Designing a minibinder for tetratricopeptide repeat protein 33

The target is metazoan tetratricopeptide repeat protein 33, with this sequence: MASFGWKRKVGEKVSKTTVQQFEKDSEQADNEDVEKEGVDWLHVIKRRREVLLEDCAAKSKRLKDEGMLLAEQGRNWEALKRWDEAIQLTPDDAVLYEMKSQVLITLQEVFLAVQSAEMATRLRPLWWEAWQTLGRAQLSLGEVELIR

The 77-residue binder starts as: MFTEEDVDRALSIIMGYLVEVYDYLRERFREAFRRGDREGMRRAHREKLIIIALLGFISKNEEEVKEALRELLRRLE

A model of the two together, with the target as the first chain:
């Protein structure tokens, strides 16, 4: 009875006092081993996540800088591509959205420019350049949608 | 006694309220668009620009605004 698999033997509830004592000891030992392995695995998973986040931040910064250089050369669509890749890695970096909005205004993509600038202001509401860029994007939107 | 933390909180309240007004004006614009109300669209758009200007002014002049808030709170003591 007590040598049954846990599920099978639970249905019979064999000799609760003795079997329960033996199952307790066995479950305690198994649980301790599982808990030790579980704790070890959790530490490994957490450490790997931290390493992956550092890689994402470093790669995002490189992509941000590449996009800036491309934009300075007037290669605006390529700059946007780099910043979109950077955003996938660090979606809370307000600078990416603000730079993207500025280039989108230049390309006359006014709806996308407003959307991107709004994200920058949401992420950093005390960053006045983000509000300035949103204002420029909204002015451009008015020229397209309301005046014309 | 009002502290520097209270000044920071006052600024956060102002910014948060103005952002809520901006969001309200976005919705008002969308509602006017659905109705075909071009004057309502134009008005909501203009008011959005005014709110953006206020948010930009406060953000750019953060220390001056905090100093004014500090003085106002001091007068309540």
């Amino acid at each position: 009875m007590a040598s049954f698999g846990w599920k099978r033997k639970v249905g019979e509830k064999v000799s609760k006092t003795t079997v329960q004592q033996f199952e307790k000891d066995s479950e305690q030992a198994d649980n301790e081993d599982v808990e030790k392995e579980g704790v070890d695995w959790l530490h490994v998973i957490k450490r790997r996540r931290e390493v992956l986040l550092e890689d994402c931040a470093a790669k995002s910064k490189r992509l941000k800088d590449e996009g800036m250089l491309l934009a300075e050369q007037g290669r605006n669509w390529e700059a946007l591509k780099r910043w979109d890749e950077a955003i996938q890695l660090t979606p809370d970096d307000a600078v990416l959205y603000e730079m993207k909005s500025q280039v989108l205004i230049t390309l006359q993509e006014v709806f996308l420019a407003v959307q991107s600038a709004e994200m920058a202001t949401r992420l950093r509401p005390l960053w006045w350049e983000a509000w300035q860029t949103l204002g420029r994007a909204q002015l451009s939107l008015g020229e397209v949608e309301l005046i014309r | 006694m009002f502290t520097e933390e209270d000044v920071d909180r006052a600024l956060s309240i102002i910014m948060g309220y103005l952002v809520e007004v901006y969001d309200y004006l976005r919705e008002r614009f969308r509602e006017a668009f659905r109705r075909g109300d071009r004057e309502g669209m134009r008005r909501a758009h203009r008011e959005k620009l005014i709110i953006i200007a206020l948010l930009g002014f406060i953000s750019k002049n953060e220390e001056e605004v905090k100093e004014a808030l500090r003085e106002l709170l001091r007068r309540l003591e």

Every structure and outcome here comes from computation, and none has been measured.

What happens when the binder changes from L to Y at position 55, in its second helix? It ranks far worse than the reference, meaning the best design so far, here the starting one. L55 rests against the target's W131, but with tyrosine the complex cannot be modelled reliably. A rigid ring may be too bulky beside that tryptophan.

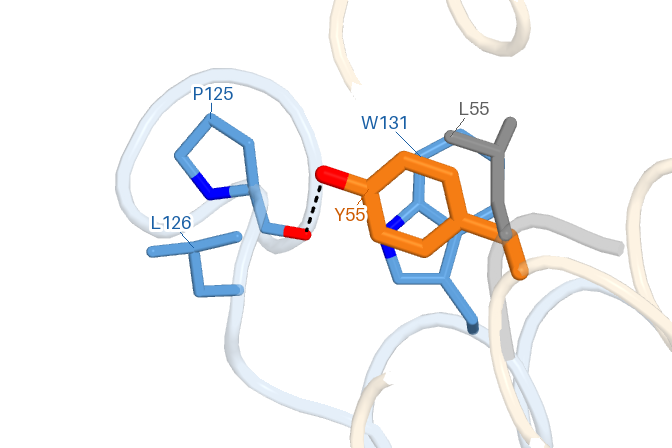
L to Y at position 55 near the target's P125, L126 and W131, with the old side chain gray, the new one orange and target residues blue. These views use one predicted model apiece and draw its polar contacts as dashes; some don't hold up in repeat predictions, and the text doesn't count them.

How does L to I at position 49 compare? The predicted effect is neutral, so the mutation is not kept. Both side chains lie against the target's Q138 and L139, and the binder's I52 gains contact with W131. This spot seems to accept either branching pattern.

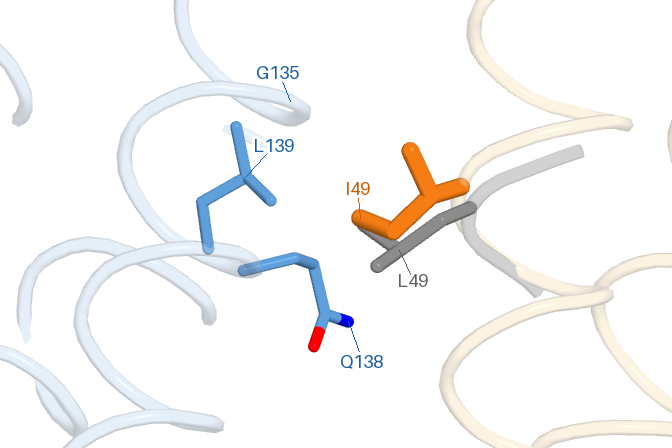
L to I at position 49, with the target's G135, Q138 and L139.

What follows from L to M at position 11, R to Q at position 26 and L to F at position 55? The predicted effect is strongly negative. In the reference, L11 touches the target's L126, R26 forms a salt bridge with its E118, and L55 meets its W131. The variant has no dependable placement. Another ring at position 55 is a plausible cause, though this step does not isolate it.

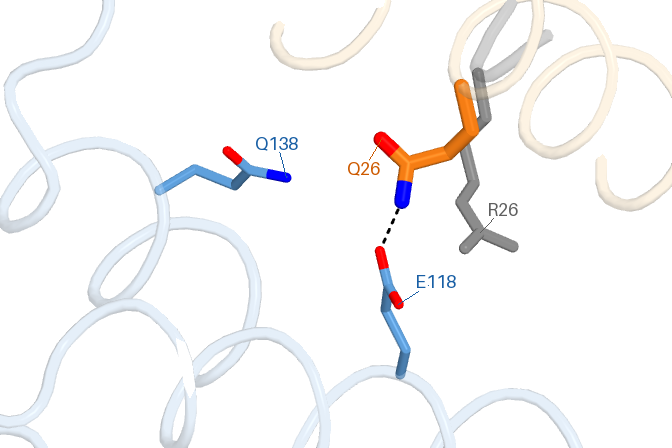
R to Q at position 26, with the target's E118 and Q138.

How does the binder fare with Y to F at position 22, R to Q at position 26 and K to Q at position 60? It ranks far worse, and its position on the target becomes uncertain. Y22 hydrogen-bonds to the target's E118 and Q138, which phenylalanine cannot do without a hydroxyl. The glutamines remove the charge paired with E118 and shorten the side chain lying against the target's W128. Any of these changes could contribute.

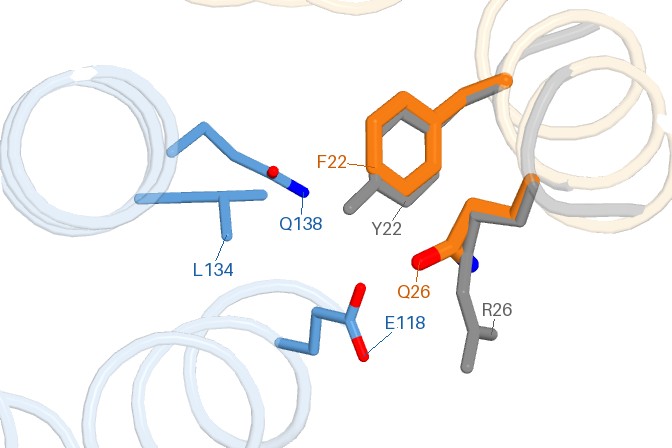
Y to F at position 22 and R to Q at position 26, with the variant laid onto the earlier design's pose near the target's E118, L134 and Q138.

What does L to M at position 55 do? The ranking hardly moves, and the reference stays. Methionine keeps the contact with the target's W131, which the binder's I52 also reaches. A flexible, unbranched chain can presumably adjust where a ring cannot.

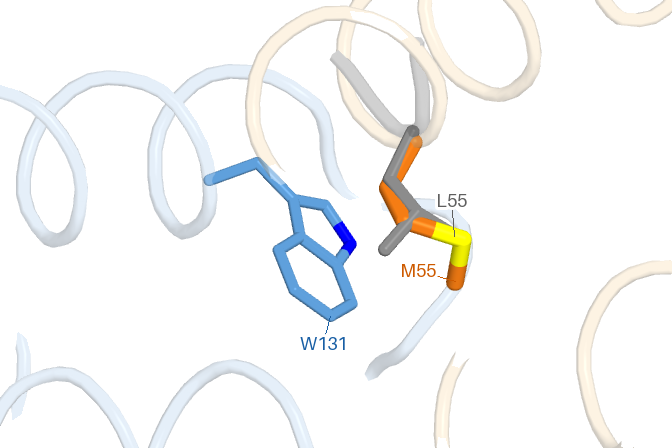
L to M at position 55, with the target's W131.

What comes of R to K at position 38, L to R at position 55 and S to D at position 59? The predicted effect is large and negative, leaving no trustworthy model of the complex. In the reference, R38 and S59 hydrogen-bond to the target's backbone at L146 and P125, respectively. The mutations at 55 and 59 bring charges to the nonpolar patch of target residues L126, W128 and W131. Burying them could be costly, but their effects are not separated.

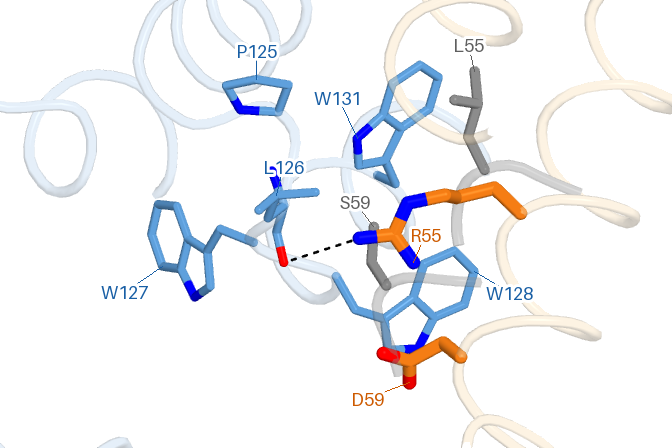
S to D at position 59 and L to R at position 55, with the target's P125, L126, W127, W128 and W131.

Where does G to P at position 56 leave the design? It ranks far worse and no longer docks convincingly. G56 only grazes the target's W128 and W131. Proline adds bulk and lacks the backbone hydrogen that helical bonding needs, so it probably distorts the second helix beside those tryptophans.

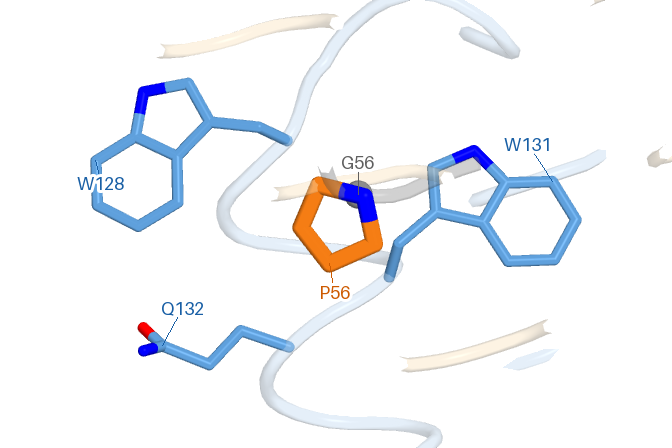
G to P at position 56, with the target's W128, W131 and Q132.

What is the result of F to W at position 29, L to H at position 55 and K to L at position 60? This variant ranks far below the reference. The original residues touch the target's L146, W131 and W128, respectively, while the new contacts are too uncertain to read. Histidine fits the pattern of rings faring poorly at position 55, although the other mutations may share the cost.

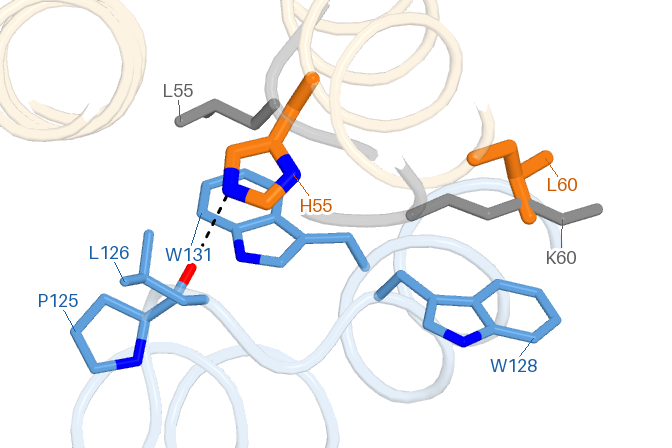
L to H at position 55 and K to L at position 60, with the target's P125, L126, W128 and W131.

What about Y to M at position 22, K to T at position 60 and E to I at position 62? The predicted effect is sharply negative, with no reliable binding arrangement. Methionine cannot reproduce Y22's hydrogen bonds to the target's E118 and Q138, and threonine has less reach toward its W128. E62 only skims the target's L126. Both variants that replace Y22 also replace K60, so either loss could matter.

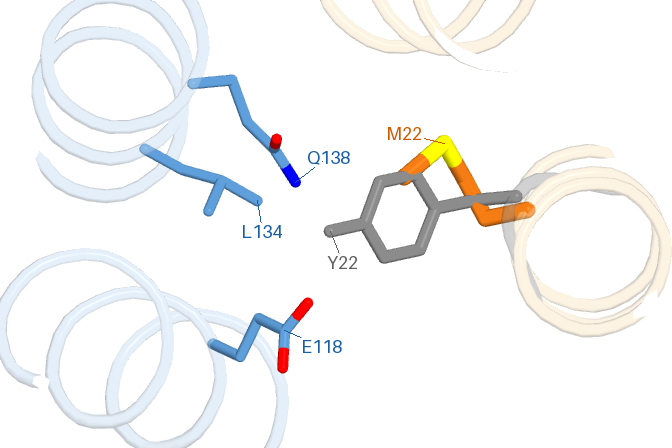
Y to M at position 22, with the variant laid onto the earlier design's pose near the target's E118, L134 and Q138.

What happens with V to M at position 19, in the first helix? It ranks better and becomes the reference. Valine touches only the target's W131, whereas methionine also extends to R122 and P125. The longer nonpolar chain appears to cover surface that valine cannot reach, and it suits helices better too.

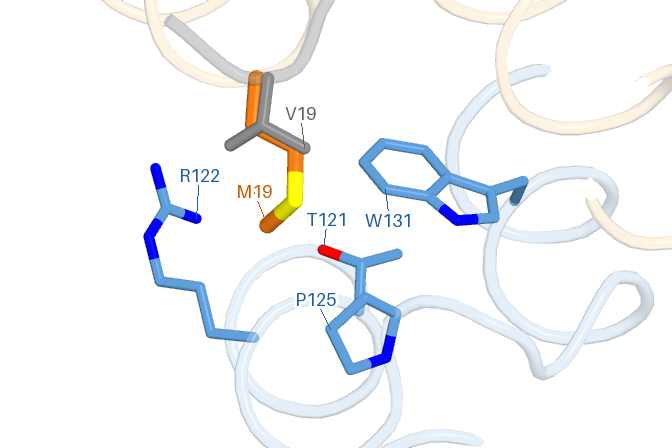
V to M at position 19, with the target's T121, R122, P125 and W131.

How does V to L at position 21 fare? The predicted effect is negligible, and M19 remains the only mutation carried forward. Neither side chain stays in contact with the target, which probably explains why the extra carbon matters so little.

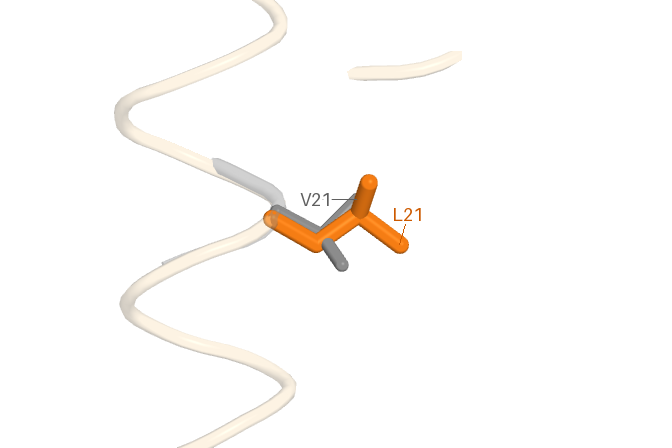
V to L at position 21, with no target residue close enough to be drawn.

What follows from D to E at position 23, R to V at position 26 and R to A at position 42? The variant ranks about level and is set aside. E23 preserves the salt bridge to the target's R122, though the binder's M19 loses touch with that residue. V26 gives up the salt bridge to the target's E118, and A42 only brushes its L146. Losing R26 also removes a positive charge near R122, which may offset these losses.

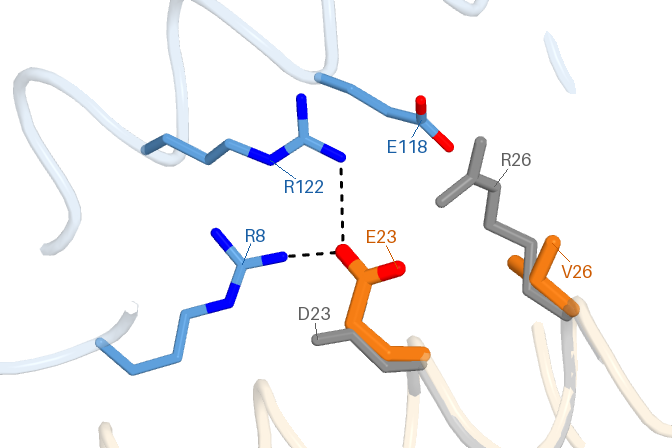
R to V at position 26 and D to E at position 23, with the old binder laid onto the new pose near the target's R8, E118 and R122.

How do M to F at position 41, R to D at position 42 and I to L at position 52 turn out? Together they rank far worse. F41 still meets the target's L146, but D42 and the binder's H45 lose contact with it. L52 keeps the target's L134 and Q138 while trading G135 for W131. Poorer coverage of L146 or a changed fit over G135 might be responsible, but no mutation is isolated.

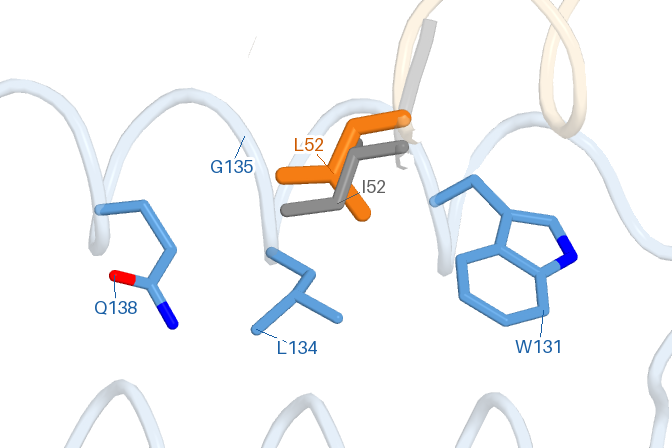
I to L at position 52, with the target's W131, L134, G135 and Q138.

What do R to E at position 9, V to I at position 21 and R to A at position 75 do? The ranking is essentially unchanged, so none is kept. These positions lack lasting target contacts both before and after, which may be why even a charge reversal is tolerated. The binder's H45 slips away from the target's G142 at no evident cost.

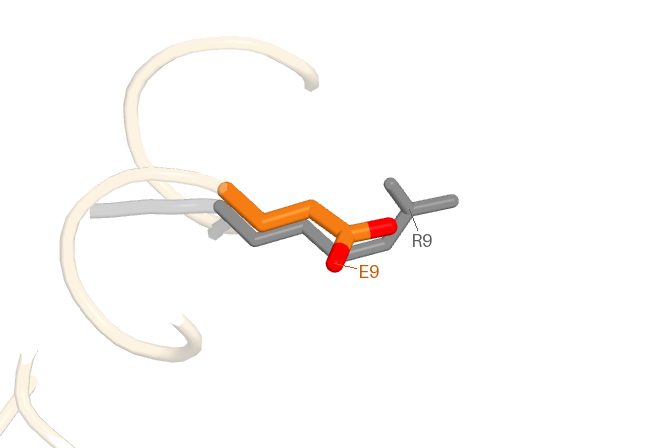
R to E at position 9, with no target residue close enough to be drawn.

What comes of F to R at position 33, L to A at position 55 and S to A at position 59? The predicted effect is positive, and all three enter the reference. F33 has no consistent target contact, but R33 forms a salt bridge with the target's E145. A55 still touches the target's W131, and A59 keeps L126 and W128 despite losing the hydrogen bond to P125. The binder's M15 now reaches W131, and its K48 meets Q138. Small side chains may let the helices settle closer, though the new charge pair could equally explain the gain.

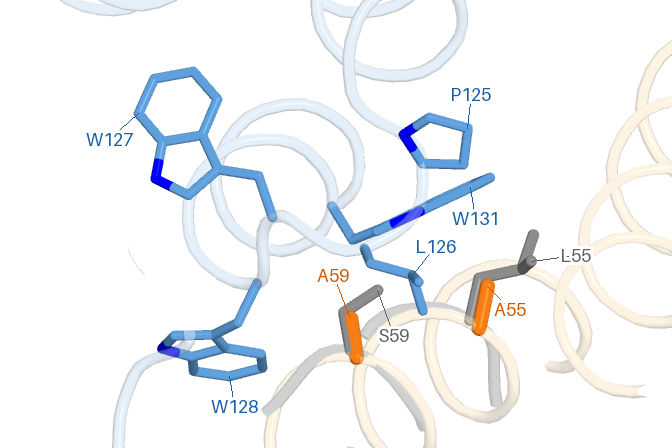
S to A at position 59 and L to A at position 55, with the old binder laid onto the new pose near the target's P125, L126, W127, W128 and W131.

How does the design respond to R to Q at position 26, R to I at position 38 and E to K at position 64? The predicted effect is neutral, and the reference stands. Q26 replaces the salt bridge to the target's E118 with a hydrogen bond. I38 loses a hydrogen bond to the backbone of the target's E145, while the binder's R42 gains one to that of L146. Position 64 stays off the interface. Since Q26 is tolerated here, the earlier setbacks that include it may stem from its companion mutations.

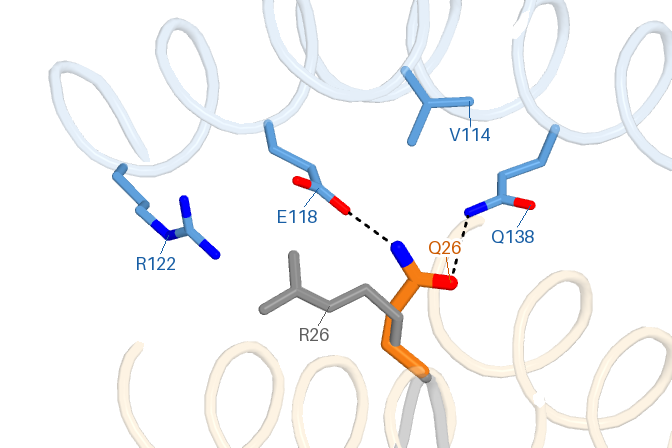
R to Q at position 26, with the target's V114, E118, R122 and Q138.

What about F to Y at position 29, A to Y at position 59 and K to V at position 60? This combination ranks worse. Y29 hydrogen-bonds to the target's E145 and keeps L146, but loses L141. Y59 keeps the target's W128 but loses L126, and V60 no longer holds contact with W128. The binder's L11 and M19 also part from L126 and P125, respectively. Its L18 and I51 gain W131, but that apparently does not compensate for a looser fit along the target's loop.

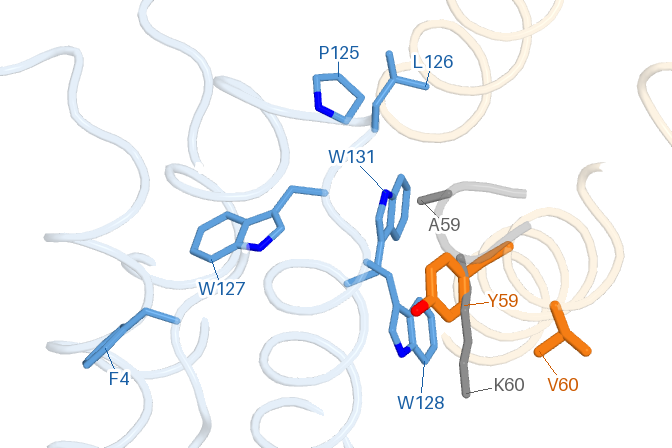
A to Y at position 59 and K to V at position 60, with the target's F4, P125, L126, W127, W128 and W131.

What is the outcome of R to K at position 26, K to M at position 48 and L to I at position 69? The design ranks better and takes over as the reference. K26 retains the salt bridge to the target's E118 and still sits near the like-charged R122. M48 loses lysine's hydrogen bond to the target's Q138, while the binder's H45 gains one to that residue's backbone. Position 69 makes no lasting target contact. These contacts do not clearly explain the improvement.

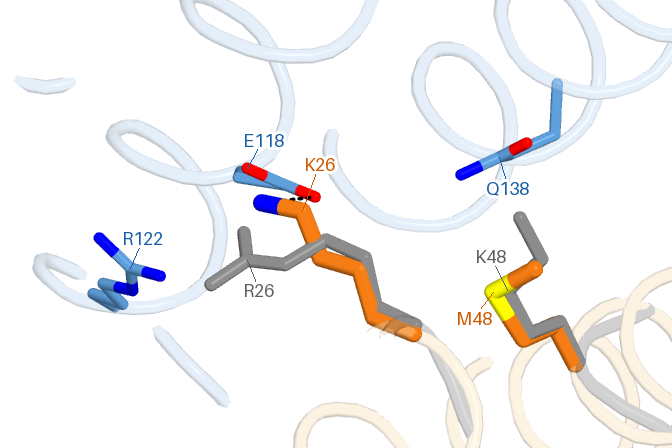
R to K at position 26 and K to M at position 48, with the target's E118, R122 and Q138.

What does A to Q at position 59 do? The predicted effect is negative, so alanine stays. Glutamine still touches the target's L126 and W128, but the binder's L11 loses L126, M15 loses P125, and R38 loses its hydrogen bond to L146. Although K26 and H45 gain contacts, the larger polar side chain seems to nudge the binder away from the loop.

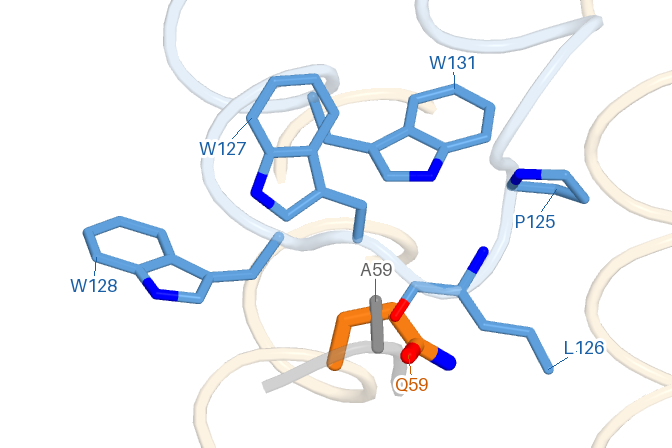
A to Q at position 59, with the target's P125, L126, W127, W128 and W131.

The best design overall carries M19, K26, R33, M48, A55, A59 and I69. It ranks far better than the start, and its interface is predicted with confidence. Its sequence is: MFTEEDVDRALSIIMGYLMEVYDYLKERFREARRRGDREGMRRAHREMLIIIALAGFIAKNEEEVKEAIRELLRRLE

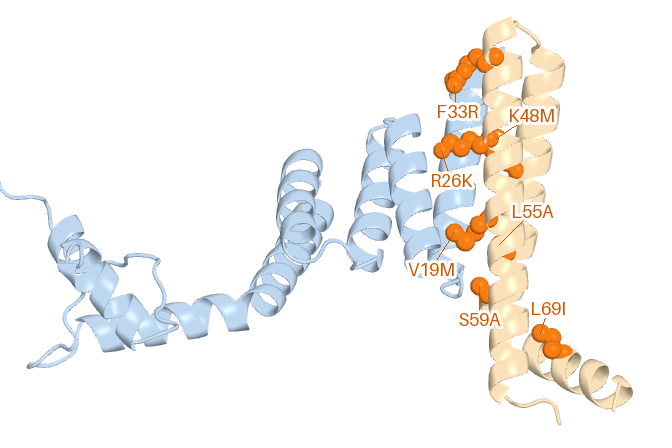
The whole final complex, with the target pale blue, the binder pale orange and side chains that differ from the start as orange spheres.

The predictions favor a close nonpolar fit around the target's P125, L126, W128 and W131. The binder supplies it with L11, M15 and M19 on one helix and small residues at 55 and 59 on the other, beside K60. Of the retained mutations, only methionine at 19 shows a benefit on its own.

Along the target's helices, the favored design keeps Y22 hydrogen-bonded to E118 and Q138, with H45, I52 and a branched nonpolar residue at 49 around target residues 134 to 139. The binder's F29, M41 and R42 cover L146. Its D23, K26 and R33 pair with the target's R122, E118 and E145, respectively, although position 26 also tolerates uncharged residues in the combinations tried.

The predictions argue against tyrosine at 55, proline at 56 and glutamine at 59. Less certainly, because they come with other mutations, they also discourage other rings or a charge at 55, bulk or a charge at 59, and replacing Y22, I52 or K60.